# An antibody Fv against Bacillus MutT

The target, the Bacillus DNA mismatch repair protein MutT (possibly one domain of it): MGYIEDMRQLVGNRPLILVGAHVIIINEKNELLLQLRSEKNIWCIPGGALECGESLEETAKREIYEETGLITEDLQFFHMFSGTDFFSIYPNGDQVYGVMAVYVCHHFHGSLQVDKQESKDLRFYSFDTLPETLAPQHKLILPLINGLTINKGCPAD

The starting Fv: VH: EVQLVESGGGLVQPGGSLRLSCAASGFIFSVYSFHWVRQAPGKGLEWVAYISVRRGRTDYADSVKGRFTISADTSKNTAYLQMNSLRAEDTAVYYCARESRRSHFGYHPRIDYWGQGTLVTVSS VL: DIQMTQSPSSLSASVGDRVTITCRASQDILSYLAWYQQKPGKAPKLLIYSASYLQSGVPSRFSGSGSGTDFTLTISSLQPEDFATYYCQQEYYGRMTFGQGTKVEIK

Co-folded model of the target and the binder:
């Protein structure tokens, strides 16, 4: 039982403003890690909800470990998303205005661990061949990711 | 694959003690929460205890509070139920159950896996 | 505590029948309800969560509906493997409560 569950017991389905941290993990082949969620067969950038007492960086590292088994070492803040494009109504009626902090990580270690009930798959994708079924809110990151593919361009800038 | 394996059940006299174990495999143990749920012969399901390993939070049914203690050992991927001052009405099959993780802001946790249970019989 | 009352306590039905089981909560629990199937000598198995969401691997003949205090589990066409006891469980508070169970038997 965590913060969100405690709040839902008090407010029911009414809108909550919730903050999450997500990490664009990029391997040496310049591929990003995506997670196929068990529900709806949608690929997502891994991450999750901020908890009481955590910084966003702490949330990012914790959620990546929990979702993927990977240990992240250096996180760079990349972008913050909010507003009506990040409003969701979930099947159980829960309403959320999300604030999504996005980090980039080039240095990580450990082995991928997939809990098949939570995630159907974890996979590195080339930026050129991203899956069509990427989560709509995570697609808003796509126009901004060109700066992350430094191996494609001239990094002397 | 996810597995939960209970052990430690058996025959015990009233007033005695037992410790149940729930060995977990196939997932990252420390990021889940666990429940003990019991079922008396021919009866329905009764919730007993809860532990959030990550948050260190516990809770108990009123019928066992003060007598039972739930705990976890992350180095062994095992949850425990220490049962003291056992009574005849504690006779049941005891199930270990895993609570799902939150993977979305709107996701509400549920029990997604159950062990096969271990029988505790309290009889003079 | 939130009391959960199931109806009926048992029923007899034939293969192919539509089976309906109801569950009533003693207070509003929104859509925070799960349904479990338990076969004799086996552990319970999750069928439905959040009142109407089907668990992965569960056949589509199972469905759930309702919100607030009144909930329904439906089996659209009963199969031989569906003989079991069915339990509802409220997810609204951390202290779980279960219905008494509904035993489904072959006629």
């Amino acid at each position: 039982m965590g913060y969100i569950e405690d709040m839902r017991q008090l407010v029911g389905n009414r809108p909550l403003i919730l903050v999450g941290a997500h990490v664009i993990i990029i391997n040496e082949k310049n591929e990003l890690l995506l997670q196929l969620r068990s529900e709806k067969n949608i690929w997502c950038i891994p991450g999750g909800a901020l908890e009481c007492g955590e910084s966003l960086e702490e949330t990012a590292k914790r959620e990546i470990y929990e979702e993927t088994g990977l240990i992240t070492e250096d996180l760079q803040f990349f972008h913050m998303f909010s507003g009506t494009d990040f409003f969701s109504i979930y099947p159980n009626g829960d309403q959320v205005y999300g604030v999504m902090a996005v980090y980039v990580c080039h240095h990580f270690h450990g082995s991928l661990q997939v809990d098949k009930q939570e995630s159907k798959d974890l996979r590195f994708y080339s930026f050129d061949t991203l899956p069509e079924t990427l989560a709509p809110q995570h697609k808003l990151i796509l126009p901004l990711i060109n700066g992350l593919t430094i191996n494609k361009g001239c990094p002397a800038d | 694959e996810v597995q939960l394996v209970e052990s430690g059940g058996g025959l015990v006299q009233p007033g005695g003690s037992l410790r149940l174990s729930c060995a977990a495999s196939g997932f990252i143990f420390s990021v889940y929460s666990f429940h003990w749920v019991r079922q008396a012969p021919g009866k329905g399901l009764e919730w007993v205890a809860y532990i959030s390993v990550r948050r260190g939070r516990t809770d108990y049914a009123d019928s066992v509070k003060g007598r039972f203690t739930i705990s976890a050992d992350t180095s062994k991927n095992t949850a425990y139920l220490q049962m003291n001052s056992l009574r005849a009405e504690d006779t049941a099959v005891y199930y270990c159950a895993r609570e799902s993780r939150r993977s979305h802001f709107g996701y509400h946790p549920r029990i997604d896996y159950w062990g096969q249970g271990t029988l505790v019989t309290v009889s003079s | 505590d939130i009391q959960m009352t199931q109806s009926p306590s048992s029923l007899s039905a034939s293969v192919g029948d539509r089976v309906t089981i109801t569950c009533r909560a003693s207070q509003d629990i929104l859509s925070y309800l799960a349904w479990y199937q338990q076969k004799p000598g086996k552990a319970p198995k999750l069928l439905i969560y959040s009142a109407s969401y089907l668990q992965s691997g569960v056949p589509s003949r199972f469905s759930g509906s309702g919100s607030g205090t009144d909930f329904t589990l439906t089996i659209s066409s009963l199969q031989p493997e569906d003989f079991a006891t069915y339990y509802c469980q409220q997810e609204y508070y951390g202290r779980m409560t279960f219905g008494q169970g509904t035993k489904v038997e072959i006629k």

The site included an N-terminal helix bearing E5, R8 and Q9, an acidic helix bearing E63, E66 and E67, and a nonpolar patch of strand residues L18, V19, G20, A49 and V96. Loops contributed E39, E51, Y90's neighbours P91 and N92, and D115 through E118.

H: and L: mark heavy- and light-chain residues, numbered sequentially along each chain; target residues have no prefix. All structures were computed rather than measured, so every effect on binding is a prediction. Each step modified the reference, the best design up to then.

## The acidic rim and the N-terminal helix

The first step, H:Y32->R in CDR-H1, improved predicted binding. The tyrosine had hydrogen-bonded to D115, whereas arginine formed salt bridges with both D115 and E118, and H:R101 also reached E118. Pairing charges on this acidic loop apparently outweighed the loss of H:Y113's contacts with Q117. This design became the reference.

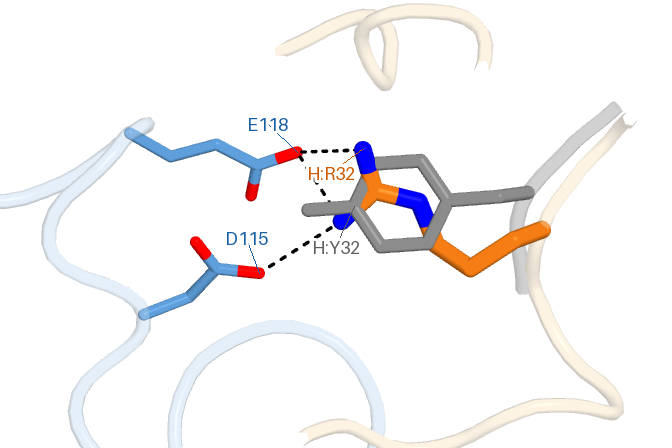
H:Y32->R beside D115 and E118, with the old side chain gray, the new one orange and target residues blue. Only one of the repeated predictions is pictured each time, with dashes for its possible hydrogen bonds; the text goes by what most predictions agree on, which may be fewer bonds.

Combining H:R54->L, L:Q55->G and L:Y93->Q gave a design expected to be a weaker binder. In CDR-H2, leucine stayed against R62 but could not keep the arginine's salt bridges to E51 and E66. Glycine gave up a hydrogen bond to Q117, while L:93 only grazed Q9 with either side chain. The lost polar contacts probably mattered, though their shares could not be separated.

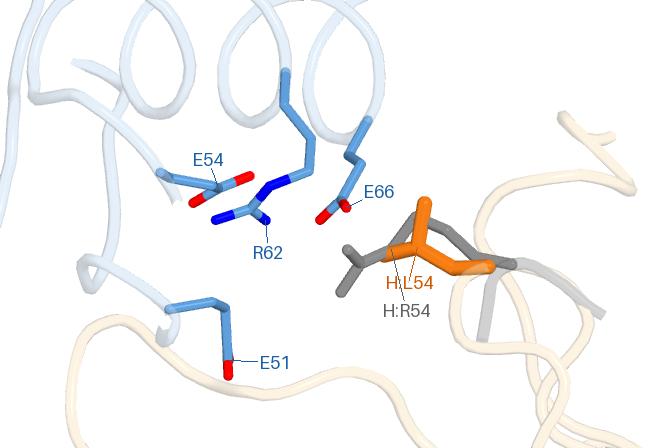
H:R54->L with E51, E54, R62 and E66.

L:Y92->E in CDR-L3 reduced predicted binding. Tyrosine had lightly touched R8 and Q9; glutamate brushed only Q9 and made no salt bridge to R8. Such faint contacts explained little, although the accompanying loss of packing at R62, Y90 and N92 suggested a wider shift.

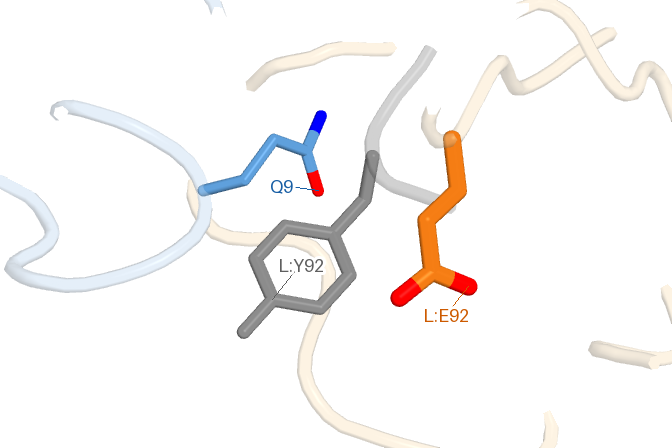
L:Y92->E near Q9, with the old binder overlaid on the new pose.

With H:S100->A in CDR-H3, predicted binding was essentially unchanged. Neither residue touched the target consistently, so the hydroxyl seemed dispensable. Neighbouring residues gained contacts without evident benefit, and the reference stood.

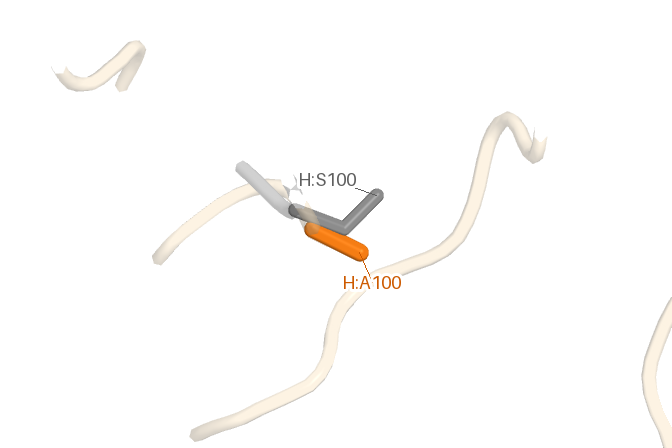
H:S100->A, with no target residue close enough to be drawn.

The set H:R54->M, H:G106->P and L:Y92->F greatly reduced predicted binding. The complex could not be modelled reliably, leaving the new contacts unknown. Methionine removed the charge facing E51 and E66, and proline might have distorted CDR-H3 where the glycine backbone had hydrogen-bonded to N92, but no single cause was established.

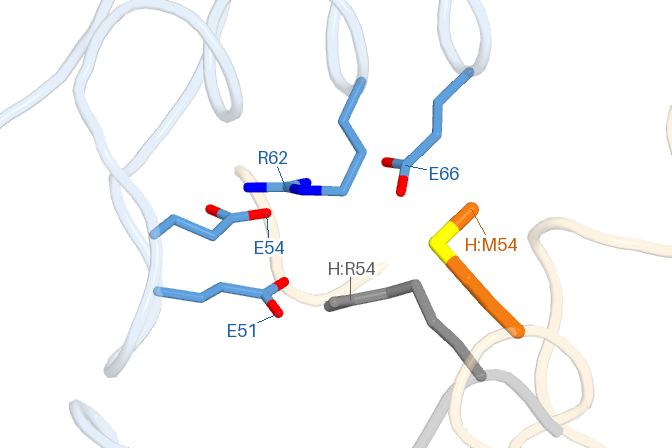
H:R54->M with E51, E54, R62 and E66.

## CDR-H3 and the neighbouring light-chain surface

Predicted binding improved with H:S103->R, L:S52->V and L:Y93->G. Serine H:103 had hydrogen-bonded to R37; arginine did so through its backbone and extended to a salt bridge with E39. Valine brought L:52 into light contact with P91, and glycine at L:93 skimmed M1 and Q9. Packing also appeared at Q113, Q117 and R8. The step isolated none of these effects, and all three replacements entered the reference.

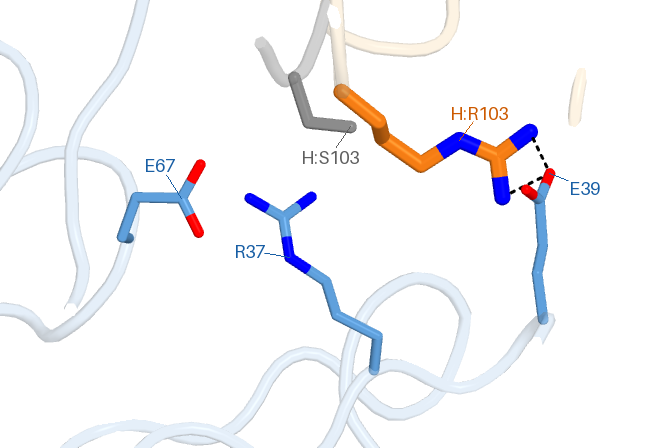
H:S103->R among R37, E39 and E67.

After L:L30->G in CDR-L1, the design was expected to be a weaker binder. Leucine had rested against R8 and G12, while glycine made no lasting contact. A nonpolar side chain here probably helped seat the light chain against the end of the N-terminal helix.

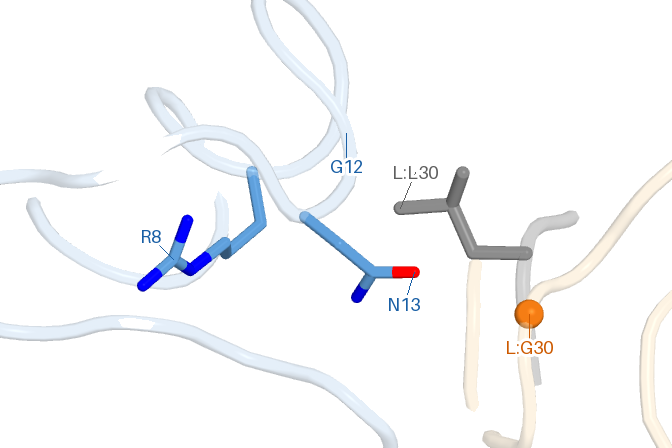
L:L30->G near R8, G12 and N13.

H:H104->G together with L:Y32->F produced a design expected to be a stronger binder. Histidine had leaned on Y90, whereas glycine just reached A49. Without the hydroxyl, L:32 lost its hydrogen bond to D94, and its ring lay along E5, R8 and Q9. H:R101 gained contacts with E67 and E118, and H:F27 met D115. A more flexible CDR-H3, a better-seated ring or both could have been responsible. The pair was carried forward.

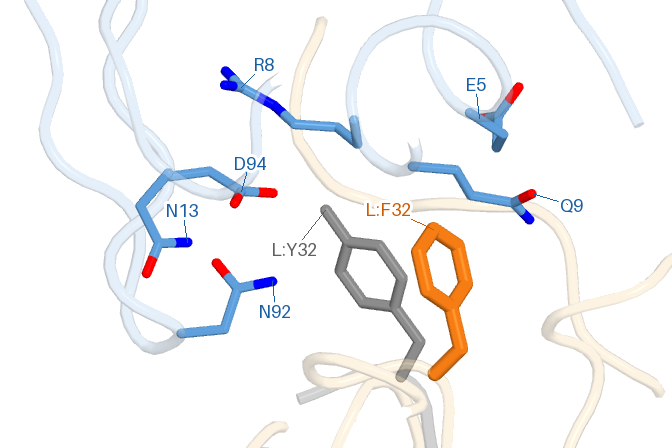
L:Y32->F with E5, R8, Q9, N13, N92 and D94.

H:G106->Q lowered predicted binding. Glycine had only grazed Y90, while glutamine pressed against it and hydrogen-bonded to N92 and D94. However, H:R101 lost its backbone hydrogen bond to E118, H:R103 its salt bridge there, and H:R102 its packing with I4. The local gains seemingly came at the cost of the whole loop's fit.

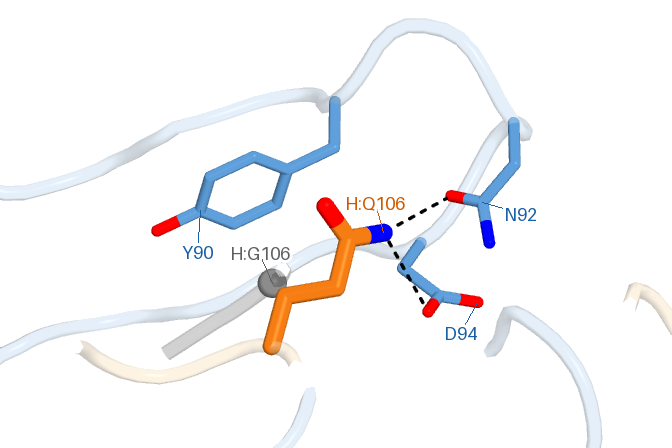
H:G106->Q beside Y90, N92 and D94.

Predicted binding fell sharply with L:F32->R and L:E91->Y. Arginine still lay against R8 and Q9, but exchanged the ring's packing on E5 for a hydrogen bond to its backbone. Tyrosine lost the glutamate's slight touch on M1, and heavy-chain contacts with E39, D115 and Q117 disappeared. A positive charge beside R8, or extra bulk at L:91, might have displaced the Fv.

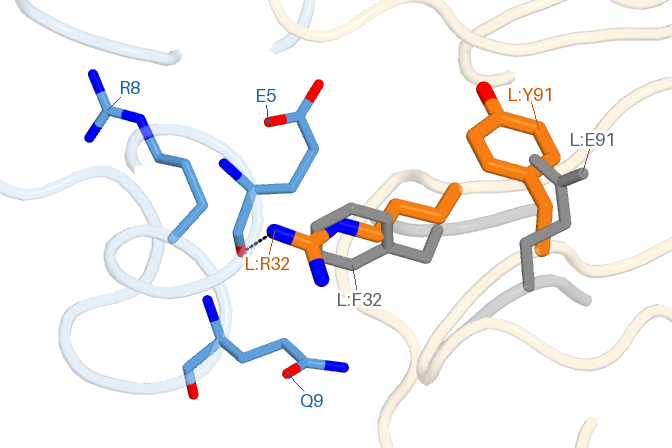
L:F32->R and L:E91->Y near E5, R8 and Q9.

## The heavy-chain arginines and the nonpolar patch

The design carrying H:R55->N, H:R102->Y and H:Y107->A was expected to be a much weaker binder. The arginines had paired with E51 and E5 respectively, H:R102 also lying against I4; neither replacement held a stable contact. Alanine gave up the tyrosine's packing with Y90, and H:R103 lost its salt bridges to E39 and E118. Reduced charge complementarity was a plausible contributor.

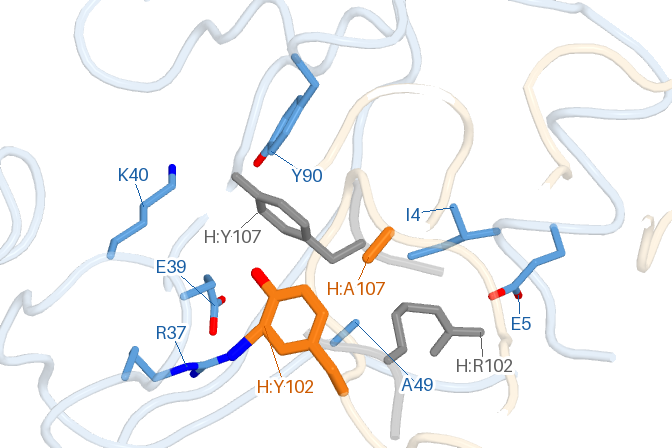
H:R102->Y and H:Y107->A with I4, E5, R37, E39, K40, A49 and Y90.

H:R98->N, H:R103->Y and L:S50->F also caused a large drop in predicted binding. Asparagine abandoned the salt bridge to D115. Tyrosine lay against R37 in place of an arginine that by now paired with E39, E67 and E118. L:50 remained marginal to N92, although neighbouring L:S31 lost its hydrogen bond there. Lost charge and added bulk were both possible causes.

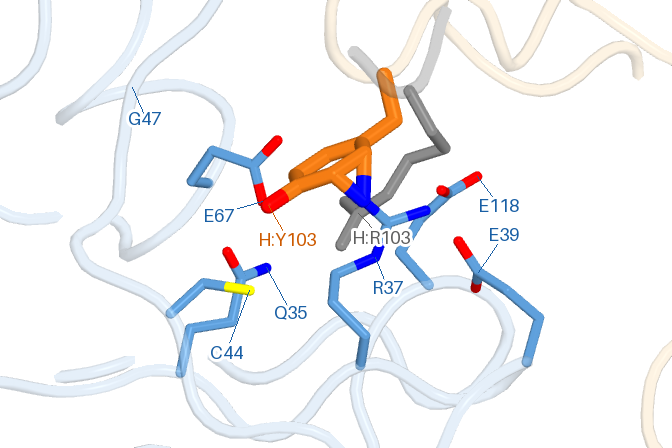
H:R103->Y with Q35, R37, E39, C44, E67 and E118.

With H:R54->N and L:E91->S, predicted binding was reduced. Asparagine left the target, forfeiting the salt bridges to E51 and E66, while serine brushed M1 as glutamate had. Like leucine and methionine, this neutral residue at H:54 accompanied a decline. That suggested the arginine was useful despite nearby R62, although it was never replaced alone.

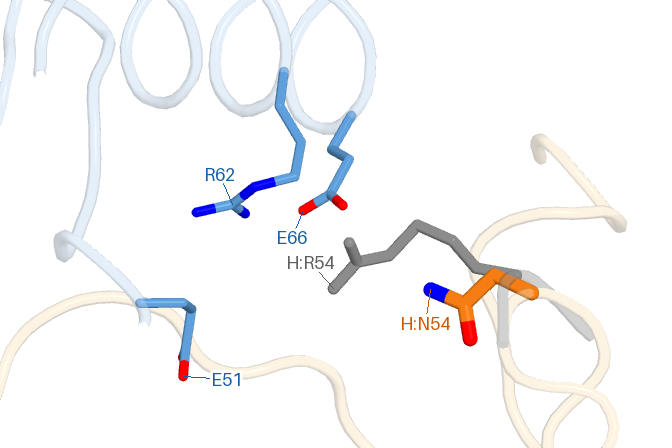
H:R54->N with E51, R62 and E66.

A much weaker binder was expected from H:R103->L, H:F105->H and L:Y92->H. Leucine lost the arginine's salt bridges and only skimmed I4 and E5. H:F105 had covered L18, V19, G20, A49 and V96; the smaller, more polar histidine kept L18 and V96 and met Y90, probably a poorer match for this nonpolar surface. L:H92 stayed against Q9 but lost the backbone hydrogen bond to it.

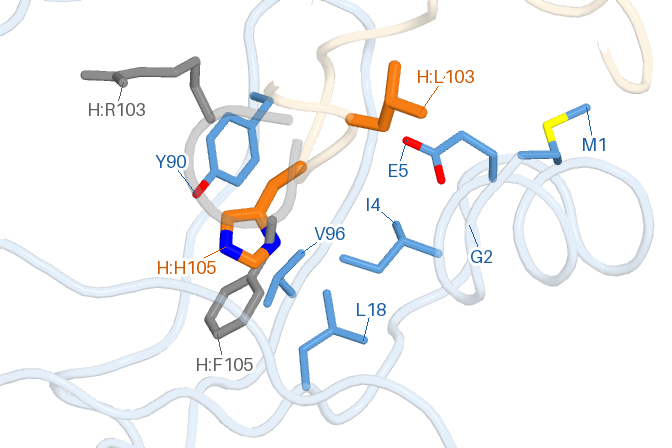
H:F105->H and H:R103->L with M1, G2, I4, E5, L18, Y90 and V96.

H:R103->S with L:Y53->S left predicted binding about the same. Serine H:103 exchanged the salt bridges for a hydrogen bond to R37, removing a close approach of like charges. L:S53 lost the tyrosine's packing with P91 and N92 and its hydrogen bond to N92, while H:F105 and H:Y107 gained contacts with Y90 and P91, perhaps compensating. Arginine at H:103 therefore appeared optional, and its lost charge alone was unlikely to explain the earlier large drops. The reference was kept.

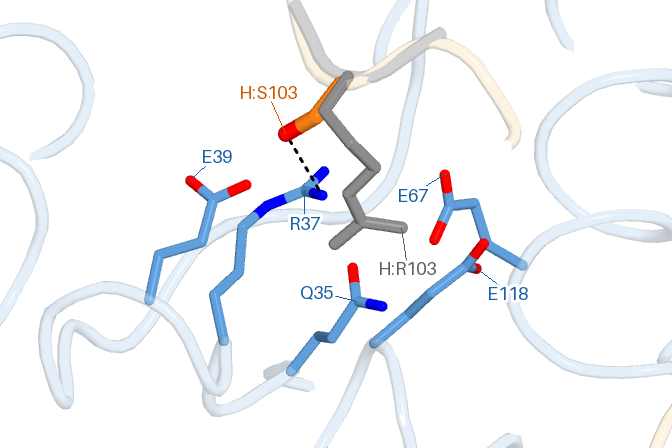
H:R103->S with Q35, R37, E39, E67 and E118.

## The assembled interface

The best design carried H:Y32->R, H:S103->R, H:H104->G, L:Y32->F, L:S52->V and L:Y93->G. It had a confidently modelled interface and was expected to be a much stronger binder than the starting Fv.

Its sequence: VH: EVQLVESGGGLVQPGGSLRLSCAASGFIFSVRSFHWVRQAPGKGLEWVAYISVRRGRTDYADSVKGRFTISADTSKNTAYLQMNSLRAEDTAVYYCARESRRRGFGYHPRIDYWGQGTLVTVSS VL: DIQMTQSPSSLSASVGDRVTITCRASQDILSFLAWYQQKPGKAPKLLIYSAVYLQSGVPSRFSGSGSGTDFTLTISSLQPEDFATYYCQQEYGGRMTFGQGTKVEIK

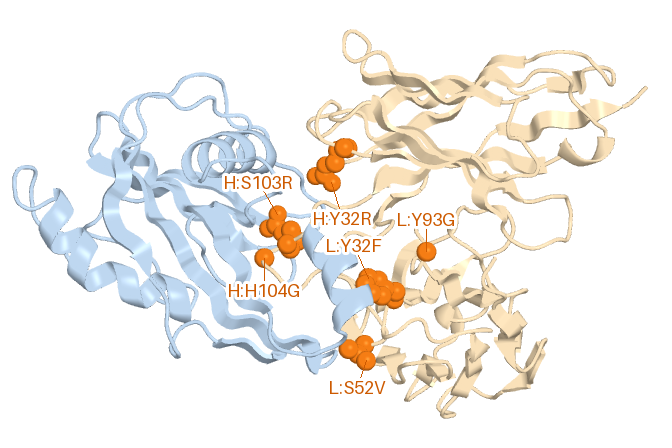
The final complex, with the target pale blue, the binder pale orange and side chains that differ from the start as orange spheres.

The predictions favored arginines facing the target's carboxylates, most directly at H:32, opposite D115 and E118. Support for H:R54, H:R55, H:R98 and H:R102 came from combined replacements, and H:R101, spanning E63, E66, E67 and E118, was never varied. H:103 accommodated arginine or serine.

They also favored phenylalanine at H:105 over the nonpolar patch, with glycines at H:104 and H:106 on either side, and L:L30, L:F32 and L:Y92 along the N-terminal helix. They weighed against neutralizing the arginines facing E51 and E66, removing the L:30 side chain, placing an acid at L:92 and, less certainly, placing a positive charge beside R8. Extra hydrogen bonds were not favored where they disturbed the rest of CDR-H3.